Target, a PilZ domain-containing protein from Spirochaetaceae: MTVMLVSESAELRPYIQESLSHRDTDVICYDNPIKAMDNLEEIEPQIVLFSATDYPRHWKPFIAYLRNTFSRRETVFILTVNNSFDDAEAEKAEYLQVNAIITEALSNEETAQRLRGIVTRYYQSLDVRSAARYMPSRDDSIRCIFTNPYTFRLVCCEIIDISSGGLLARPILPEETSRIDTYAIITAASLLLGAQIASIKMKVVRVSDSIAFEYVDMPLDTEQMISSYLSERMPPLS

Starting design, a 69-residue minibinder: SLEELKQEIMDILLDGLLKDPVSKQKKKKTIKQMVRIIDKYDDAEEILEDLKEAVKDAPLSKATFKKHF

The two are predicted to dock like this:
């Protein structure tokens, strides 16, 4: 993941890297918004952190330029502001498709948690939009096992298809799915993804000869594990 | 102040450009040109004198502003 920092304060770089340490992150710093703008197409950053405090005249043309190249979904633009940033400016930021506004110093732990939250929501949004389904081949070592919340028996399932948002499972022994119906919560499921095992929580969306699940309350590292498995086996979407 | 004037001019020009039905590539080039032109002014009086010349014969418009900047 590449982060472009446009700020007079290059000393913020280690705080950004620590805040996003859960991901492989490269932070590229610019103290000149014109140079940063010139390098957008070459760098193709996933995240732009831009100081409106340091560059009050340049942030609007910068985001306008960015949006003629990269959409709000392709590049996350985060504006850092001070207390003089009023509602009219905030309305303009929304119109120009700024993704988020942070009103506190990036060195603050509360601000670091907000930055992680923004990045997490961005990647969760990508997973939902890219709900392309992967149908496992015979060469995949992939399986789902869960405890039936009504009978407390283990239900072993073949996976018919899997996405970043959910999976479709066929129980090997259909009688073990007794009383499972739409909206049931599976709090303890194990998803085998090749050499890795993920513990997941799921909600039943549909029941027929197979059971459709969506993931719920999933930790970021588990989401990344599923997304990495899928990206290795699926061509990128355009 | 100079900075306030530059910001107002930038906002007016950018708003007009984003509504203009020109290609994305032309918008990108024009945005860079506007930033570079406005950045090079060192004096609010220079901007005000250029605006006075631009409105001598007509009200200031985005087309008139582009011609003089």
């Amino acid at each position: 993941m590449t982060v472009m920092l446009v700020s007079e304060s290059a000393e913020l770089r280690p705080y950004i890297q620590e805040s996003l340490s859960h991901r492989d992150t490269d932070v590229i710093c610019y103290d000149n918004p014109i140079k940063a703008m010139d390098n957008l197409e070459e760098i193709e950053p996933q995240i732009v952190l831009f100081s409106a405090t340091d560059y009050p005249r340049h942030w609007k043309p910068f985001i306008a330029y960015l949006r003629n190249t990269f959409s709000r979904r392709e590049t996350v633009f985060i504006l850092t502001v001070n207390n003089s940033f009023d509602d009219a400016e905030a309305e303009k930021a929304e119109y120009l498709q700024v993704n988020a506004i942070i009103t506190e110093a990036l060195s603050n732990e509360e601000t670091a948690q907000r930055l992680r939250g923004i990045v997490t929501r961005y990647y969760q949004s990508l997973d939902v939009r890219s709900a392309a389904r992967y149908m496992p081949s015979r060469d995949d070592s992939i399986r789902c096992i869960f405890t039936n919340p009504y009978t407390f028996r283990l239900v072993c399932c073949e996976i018919i298809d899997i996405s970043s948002g959910g999976l479709l499972a066929r129980p090997i022994l259909p009688e073990e799915t007794s009383r499972i119906d739409t909206y049931a919560i599976i709090t303890a499921a194990s998803l085998l993804l090749g050499a890795q095992i993920a513990s997941i929580k799921m909600k039943v969306v549909r029941v027929s000869d197979s059971i459709a699940f969506e993931y719920v309350d999933m930790p970021l590292d588990t989401e990344q594990m599923i997304s990495s498995y899928l990206s290795e086996r699926m061509p990128p979407l355009s | 102040s100079l900075e306030e004037l530059k910001q107002e001019i930038m906002d007016i020009l950018l708003d007009g450009l984003l509504k203009d039905p020109v290609s994305k590539q032309k918008k990108k080039k024009t945005i860079k040109q506007m930033v570079r032109i406005i950045d090079k002014y060192d004096d609010a009086e220079e901007i005000l004198e250029d605006l006075k010349e631009a409105v001598k014969d007509a009200p200031l418009s985005k087309a008139t502003f582009k011609k003089h900047f």

The site on the target is mostly helical. Ile34, Met37, Pro61, Ala64 and Tyr65 offer nonpolar surface, accompanied by acidic Asp38 and Glu41, basic Arg57 and Lys60, and polar His58, Asn68 and Thr69. The binder meets it with helices 1 and 2. All structures and effects on binding described here are computed, and none has been tested by experiment.

The first candidate carries Lys26 to Gln and Ile38 to Met, and ranks higher than the starting design. In helix 2, Met38 packs against target Arg57, which Ile38 only grazed, and binder Gln7 also settles against that arginine. Position 26 has no stable target contact in either form. Closer packing around Arg57 may contribute, although neither mutation is tested alone. This becomes the working design.

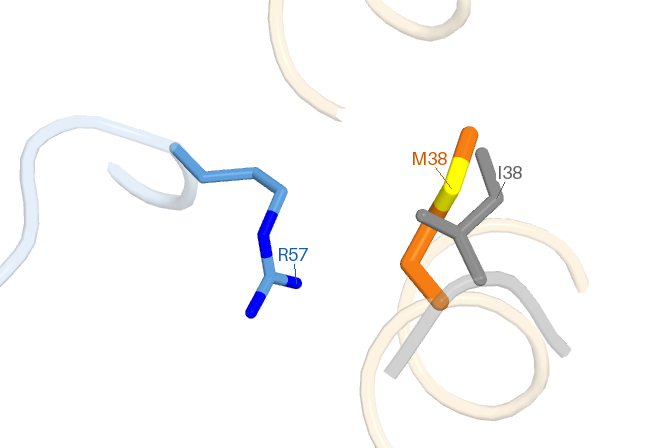
Ile38 to Met beside target Arg57, with the old side chain in gray, the new one in orange and the target in blue. Dashes in these pictures mark polar contacts in a single prediction; the text follows the consensus of the predictions, so the two can differ.

Gln7 to Leu, Lys24 to Pro, Lys28 to Leu and Ile31 to Leu give a candidate that is far inferior by the score. Leu28 still lies against target Tyr65 and Asn68 but cannot form the lysine's salt bridge to Glu41 or hydrogen bond to Thr69. Leu31 keeps the isoleucine's partners, and Leu7 adds target Pro56. Pro24, a poor helix former, leaves target Asn68 for Val207, while binder Leu14 and Leu18 lose target Ala64, suggesting that the binder has shifted.

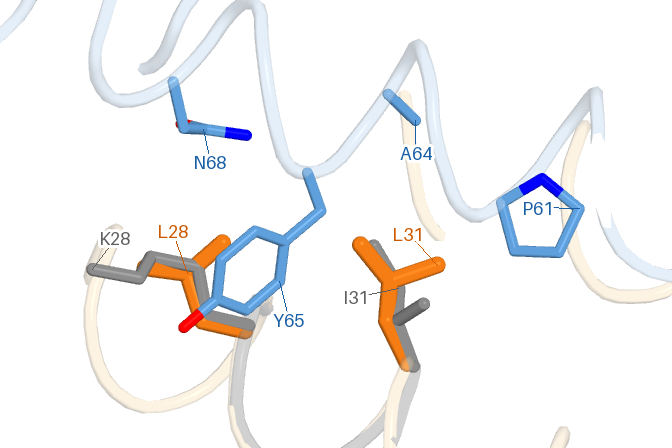
Ile31 to Leu and Lys28 to Leu near target Pro61, Ala64, Tyr65 and Asn68, with the old binder laid onto the new pose.

The combination of Glu8 to Lys, Val55 to Ile, Leu60 to Gln and Ser61 to Thr is expected to help. These binder positions, in helices 1, 3 and 4, have no persistent contact with the target before or after, so the interface does not explain the gain. All four mutations enter the working design.

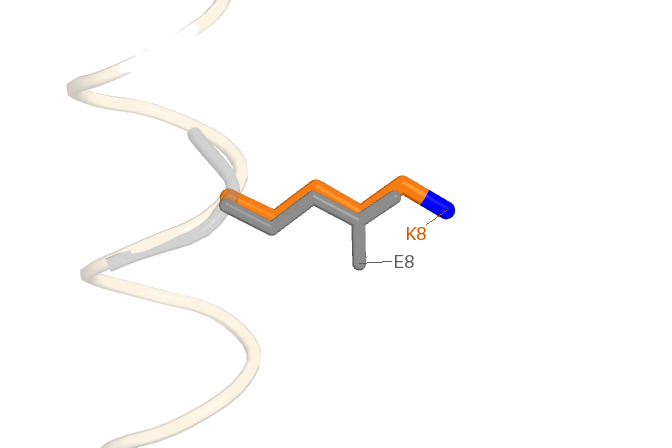
Glu8 to Lys, with no target residue close enough to be drawn.

With Asp11 to Asn, Lys19 to Gly, Lys28 to Arg and Met38 to Ile, the ranking is essentially unchanged. Neutral Asn11 gives up the salt bridge to target Lys60 but also escapes the like charge of Glu89. Arg28 loses the bridge to target Glu41 and hydrogen-bonds to the Asn68 backbone. Ile38 packs on target Arg57, and binder Asp15 pairs with target Lys92. Gains and losses may cancel, and the working design stays.

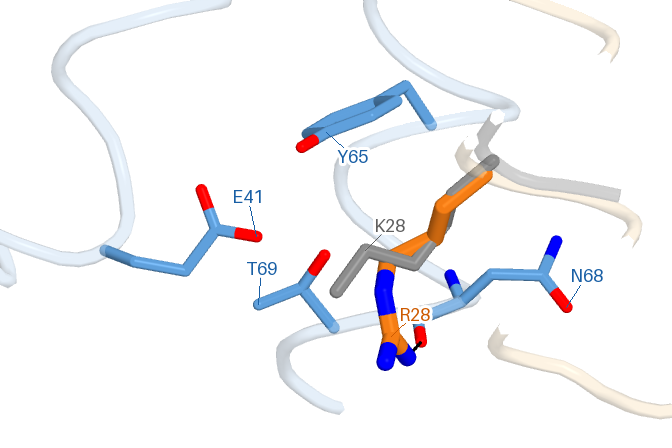
Lys28 to Arg among target Glu41, Tyr65, Asn68 and Thr69.

Lys24 to Arg with Asp39 to Ala also ranks about level and is not adopted. Arg24 only brushes target Asn68, where the lysine packed. Ala39, at the end of the helix 2 contact surface, has no carboxylate to form the salt bridge to target Arg57 or the hydrogen bond to His58. Those bonds appear dispensable in this setting.

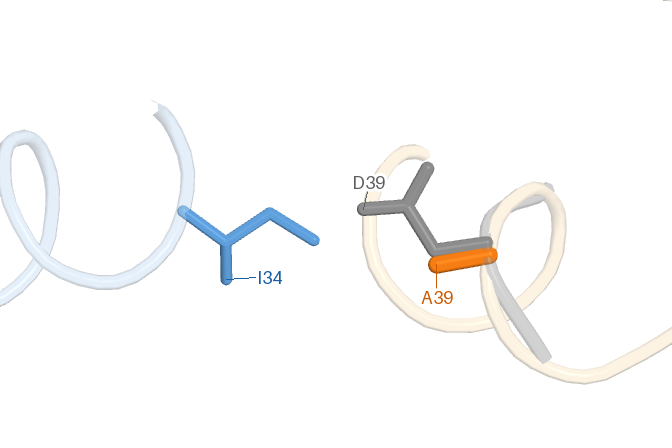
Asp39 to Ala near target Ile34, with the old binder laid onto the new pose.

A candidate with Glu3 to Lys, Leu18 to Met, Met38 to Gln and Asp39 to Tyr ranks much lower. Lys3 reverses a charge that paired with target Arg57, and Tyr39 keeps its packing on Ile34 but loses the bonds to Arg57 and His58. Met18 loosens the contact with target Ala64, while Gln38, like the methionine in the working design, hardly reaches Arg57. Removing both acidic partners of that arginine may cost more than removing Asp39 did.

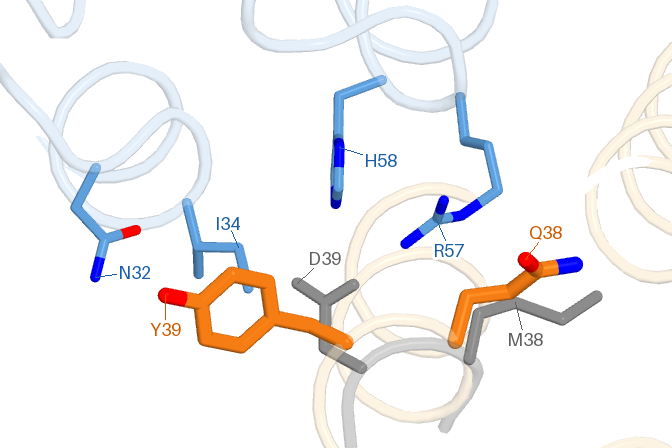
Asp39 to Tyr and Met38 to Gln near target Asn32, Ile34, Arg57 and His58.

Arg36 to Tyr together with Met38 to Tyr is expected to hurt substantially. Tyr36 stays on target Ile34 but exchanges the salt bridge to target Asp38 for a hydrogen bond. Binder Tyr38 packs against target Arg57. These modest contact changes do not account for so large a drop, though the bulky rings may be hard to accommodate.

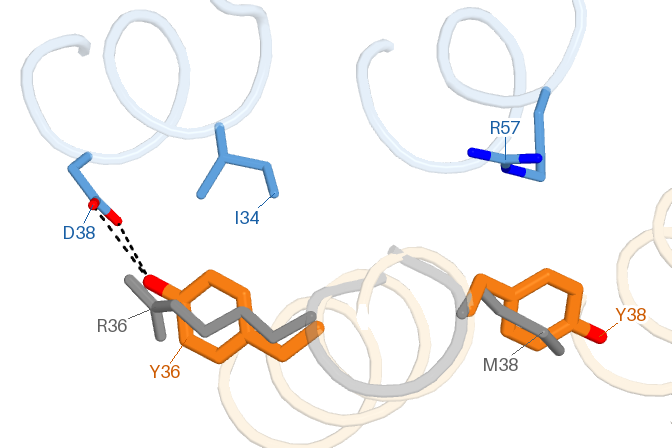
Arg36 to Tyr and Met38 to Tyr beside target Ile34, Asp38 and Arg57.

Glu3 to Ala, Gln7 to Lys, Lys24 to Leu and Asp39 to Tyr also put a candidate far below the working design. Ala3 and Tyr39 again leave target Arg57 without its acidic partners. Lys7 gains a salt bridge to target Glu89 but brings a positive charge close to Lys60. Leu24 preserves packing on target Asn68, which binder Lys27 loses. A poorer charge match to this basic patch is a plausible cause.

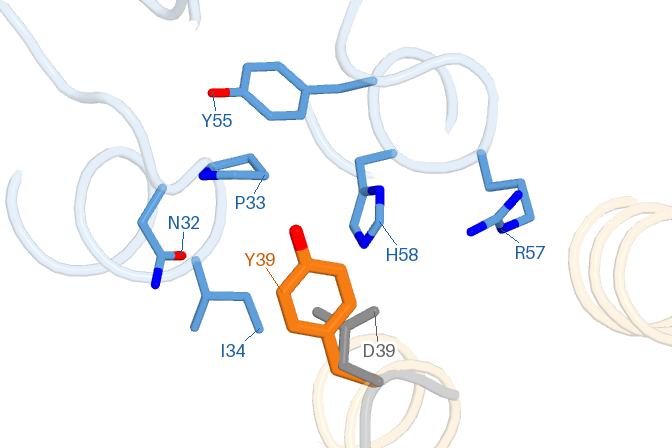
Asp39 to Tyr among target Asn32, Pro33, Ile34, Tyr55, Arg57 and His58.

The set Asp11 to Val, Asp15 to Gln, Lys28 to Gln and Asp39 to Glu is markedly inferior by the score. Val11 and Gln28 keep their packing but lose the salt bridges to target Lys60 and Glu41. Glu39 retains the bonds to target Arg57 and His58, and position 15 stays peripheral. The same bridges were lost earlier without penalty when Asp15 paired with target Lys92, which Gln15 cannot do by charge. Binder Leu18 also slips off target Ala64, so several losses may add up.

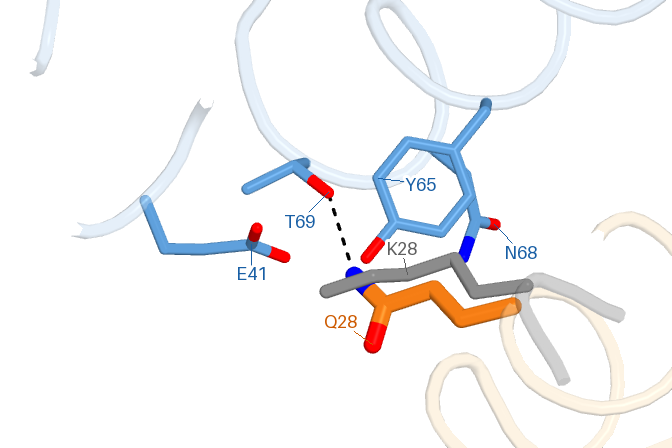
Lys28 to Gln beside target Glu41, Tyr65, Asn68 and Thr69.

Lys6 to Ala, Lys27 to Pro, Lys28 to Arg and Asp39 to Lys rank far lower as a group. The model cannot place this binder reliably, so its contacts are unknown. Pro27 could distort helix 2 where the lysine rested on target Asn68, and Lys39 would put a positive charge near target Arg57. Both are likelier causes than Arg28, which was tolerated earlier.

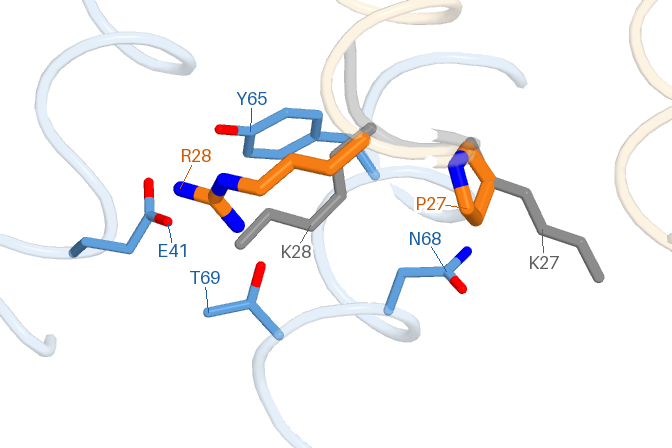
Lys28 to Arg and Lys27 to Pro near target Glu41, Tyr65, Asn68 and Thr69, with the candidate laid onto the earlier pose.

Asp15 to Glu and Arg36 to Gln make no appreciable difference to the score, and the working design stands. Glu15 has no lasting target contact. Gln36 loses the salt bridge to target Asp38 and most of its contact with Ile34, while binder Lys32 loses its hold on target Tyr65. The bridge from position 36 therefore seems optional, and its loss is unlikely by itself to explain the tyrosine result.

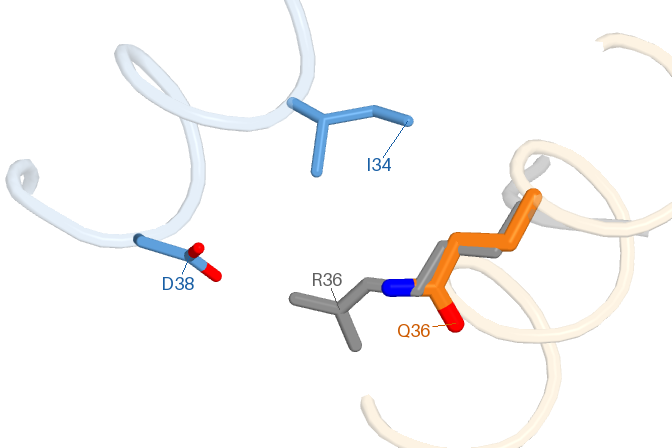
Arg36 to Gln beside target Ile34 and Asp38.

Asp11 to Glu paired with Ile31 to Met is expected to hurt. The longer Glu11 trades target Lys60 for a salt bridge to Lys92 and remains near Glu89. Met31, in the middle of the interface, keeps target Ala64 and Tyr65 but loses Pro61, and binder Lys27 leaves target Asn68. A flexible methionine may fill this nonpolar patch less well than branched isoleucine, though either mutation could be responsible.

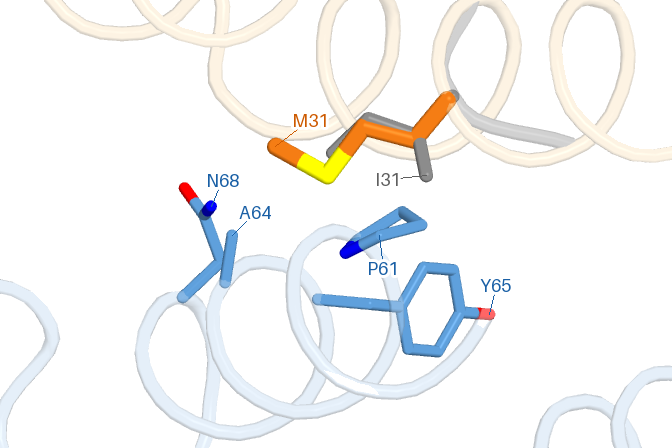
Ile31 to Met near target Pro61, Ala64, Tyr65 and Asn68, with the old binder laid onto the new pose.

Ile31 to Ala with Asp39 to Asn ranks much lower, and no dependable bound arrangement emerges. Alanine removes most of the side chain that covered target Pro61, Ala64 and Tyr65, and asparagine removes the charge facing Arg57. Because Ala39 was tolerated, the lost packing at position 31 is the more likely explanation.

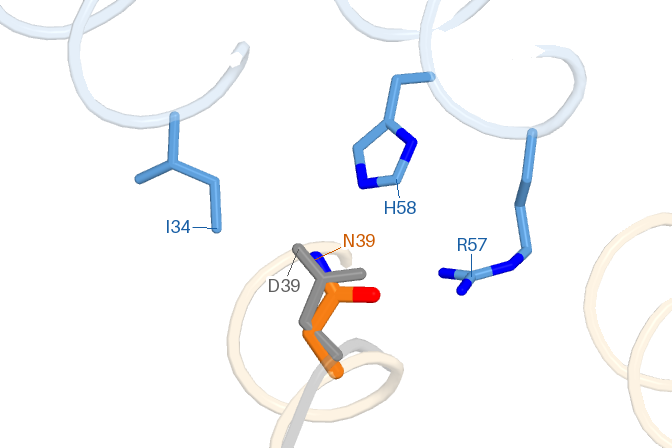
Asp39 to Asn near target Ile34, Arg57 and His58, with the candidate laid onto the earlier pose.

For Lys27 to Met and Arg36 to Leu, the score is about even, so neither is kept. The nonpolar replacements preserve packing on target Asn68 and Ile34, respectively. The bridge from position 36 to target Asp38 disappears, as do the hydrogen bonds from binder Lys28 to target Thr69 and from binder Lys32 to target Tyr65. Neither mutated position appears to require a charge.

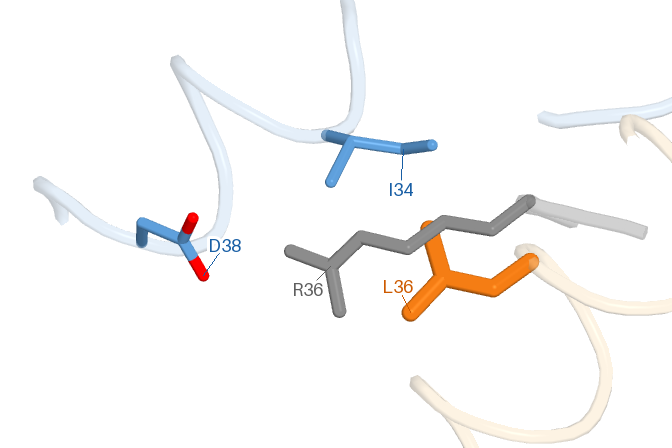
Arg36 to Leu beside target Ile34 and Asp38.

A candidate combining Gly16 to Ala, Lys19 to Val, Met38 to Ile and Asp50 to Gln is superior by the score and becomes the working design. The restored Ile38 packs on target Arg57. Binder Asp15 gains a salt bridge to target Lys92, while Asp11 keeps its bridge to Lys60, with less packing, and moves clear of Glu89. Ala16 and Gln50 lie off the interface, and Val19 only skims target Tyr95. Better charge pairing and a steadier helix 1, with alanine replacing glycine, may both contribute.

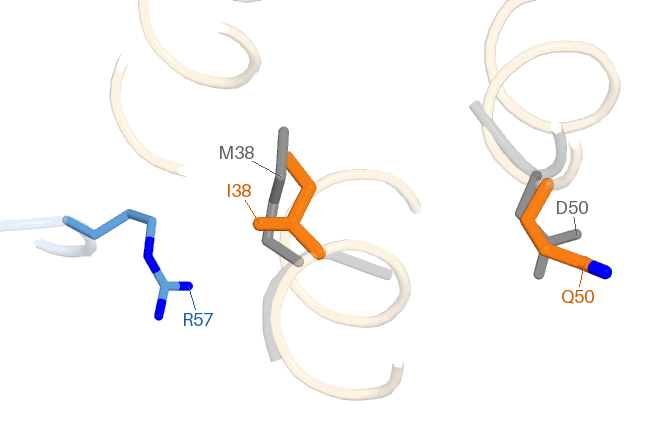
Met38 to Ile and Asp50 to Gln, with target Arg57 drawn.

Gln7 to Trp, Asp11 to Thr, Leu18 to Met and Lys32 to Tyr are together expected to hurt considerably. Trp7 and Met18 retain packing on target Arg57 and Ala64, but Thr11 loses Lys60. Tyr32 leaves target Tyr65 and offers Asp38 only a hydrogen bond. Binder Arg36 also loses its bridge there, so target Asp38 is left without a compensating charge, which may matter more than losing Arg36 alone.

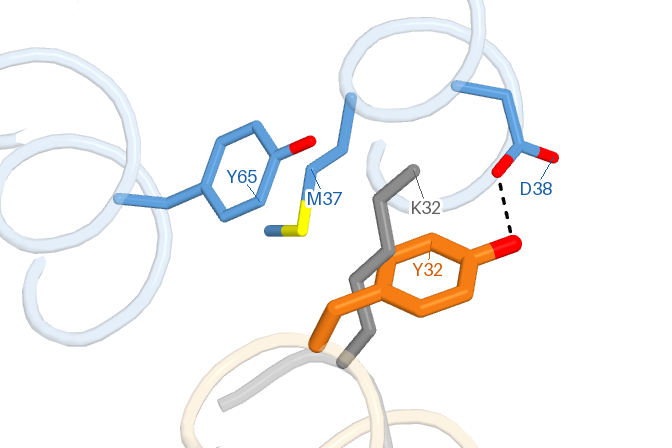
Lys32 to Tyr beside target Met37, Asp38 and Tyr65.

Glu3 to Asp, Leu14 to Phe, Lys28 to Glu and Arg36 to Lys yield a candidate that ranks far lower. The shorter Asp3 no longer bridges to target Arg57. Glu28 loses the bonds to target Glu41 and Thr69, and its charge is unsuited to Glu41. Lys36 preserves the arginine's contacts. Phe14 reaches target Leu96, but binder Leu18 and Ile31 lose target Ala64, suggesting that the larger ring disturbs the central packing.

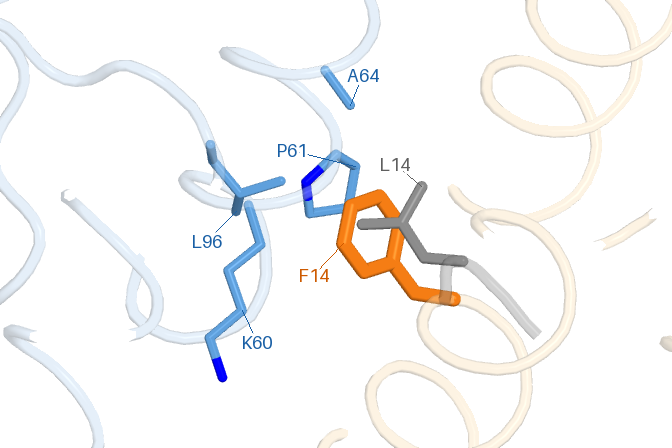
Leu14 to Phe among target Lys60, Pro61, Ala64 and Leu96.

The best design overall carries Glu8 to Lys, Gly16 to Ala, Lys19 to Val, Lys26 to Gln, Asp50 to Gln, Val55 to Ile, Leu60 to Gln and Ser61 to Thr, with position 38 back at isoleucine. It ranks far higher than the start and has a confidently predicted interface, although all its mutations lie outside the main contacts.

Final design: SLEELKQKIMDILLDALLVDPVSKQQKKKTIKQMVRIIDKYDDAEEILEQLKEAIKDAPQTKATFKKHF

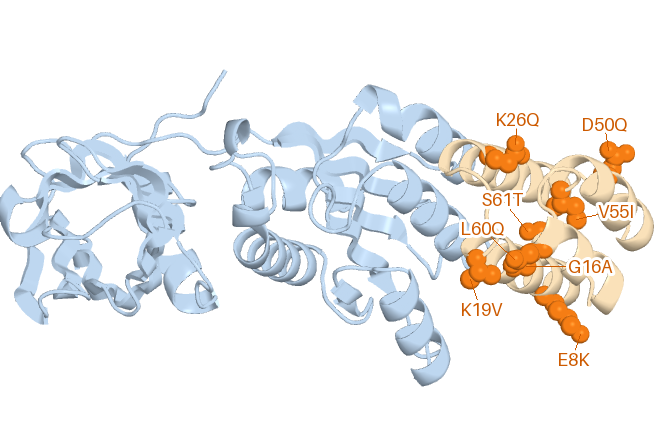
The final complex, with the target in pale blue, the binder in pale orange and side chains that differ from the start as orange spheres.

The predictions favor a close-fitting aliphatic center, with binder Met10, Leu14, Leu18, Ile31 and Val35 covering target Ile34, Pro61, Ala64 and Tyr65. Every candidate that alters Leu14, Leu18 or Ile31 ranks lower, although always alongside other mutations.

Around this center, they favor complementary charges. Binder Glu3 and Asp39 face target Arg57, Asp11 faces Lys60, and Asp15 faces Lys92. Binder Lys28 and Lys32 pair with target Glu41 and Asp38 while packing on Tyr65. Some bridges can be spared, including those of Asp39 and Arg36, and positions 24 and 27 accept some variation. The changes to avoid, as inferred from combined mutations, are stripping Arg57 or Asp38 of all charged partners, placing like charges beside the target's own, putting proline in helix 2, and introducing aromatic rings at the contact positions tried.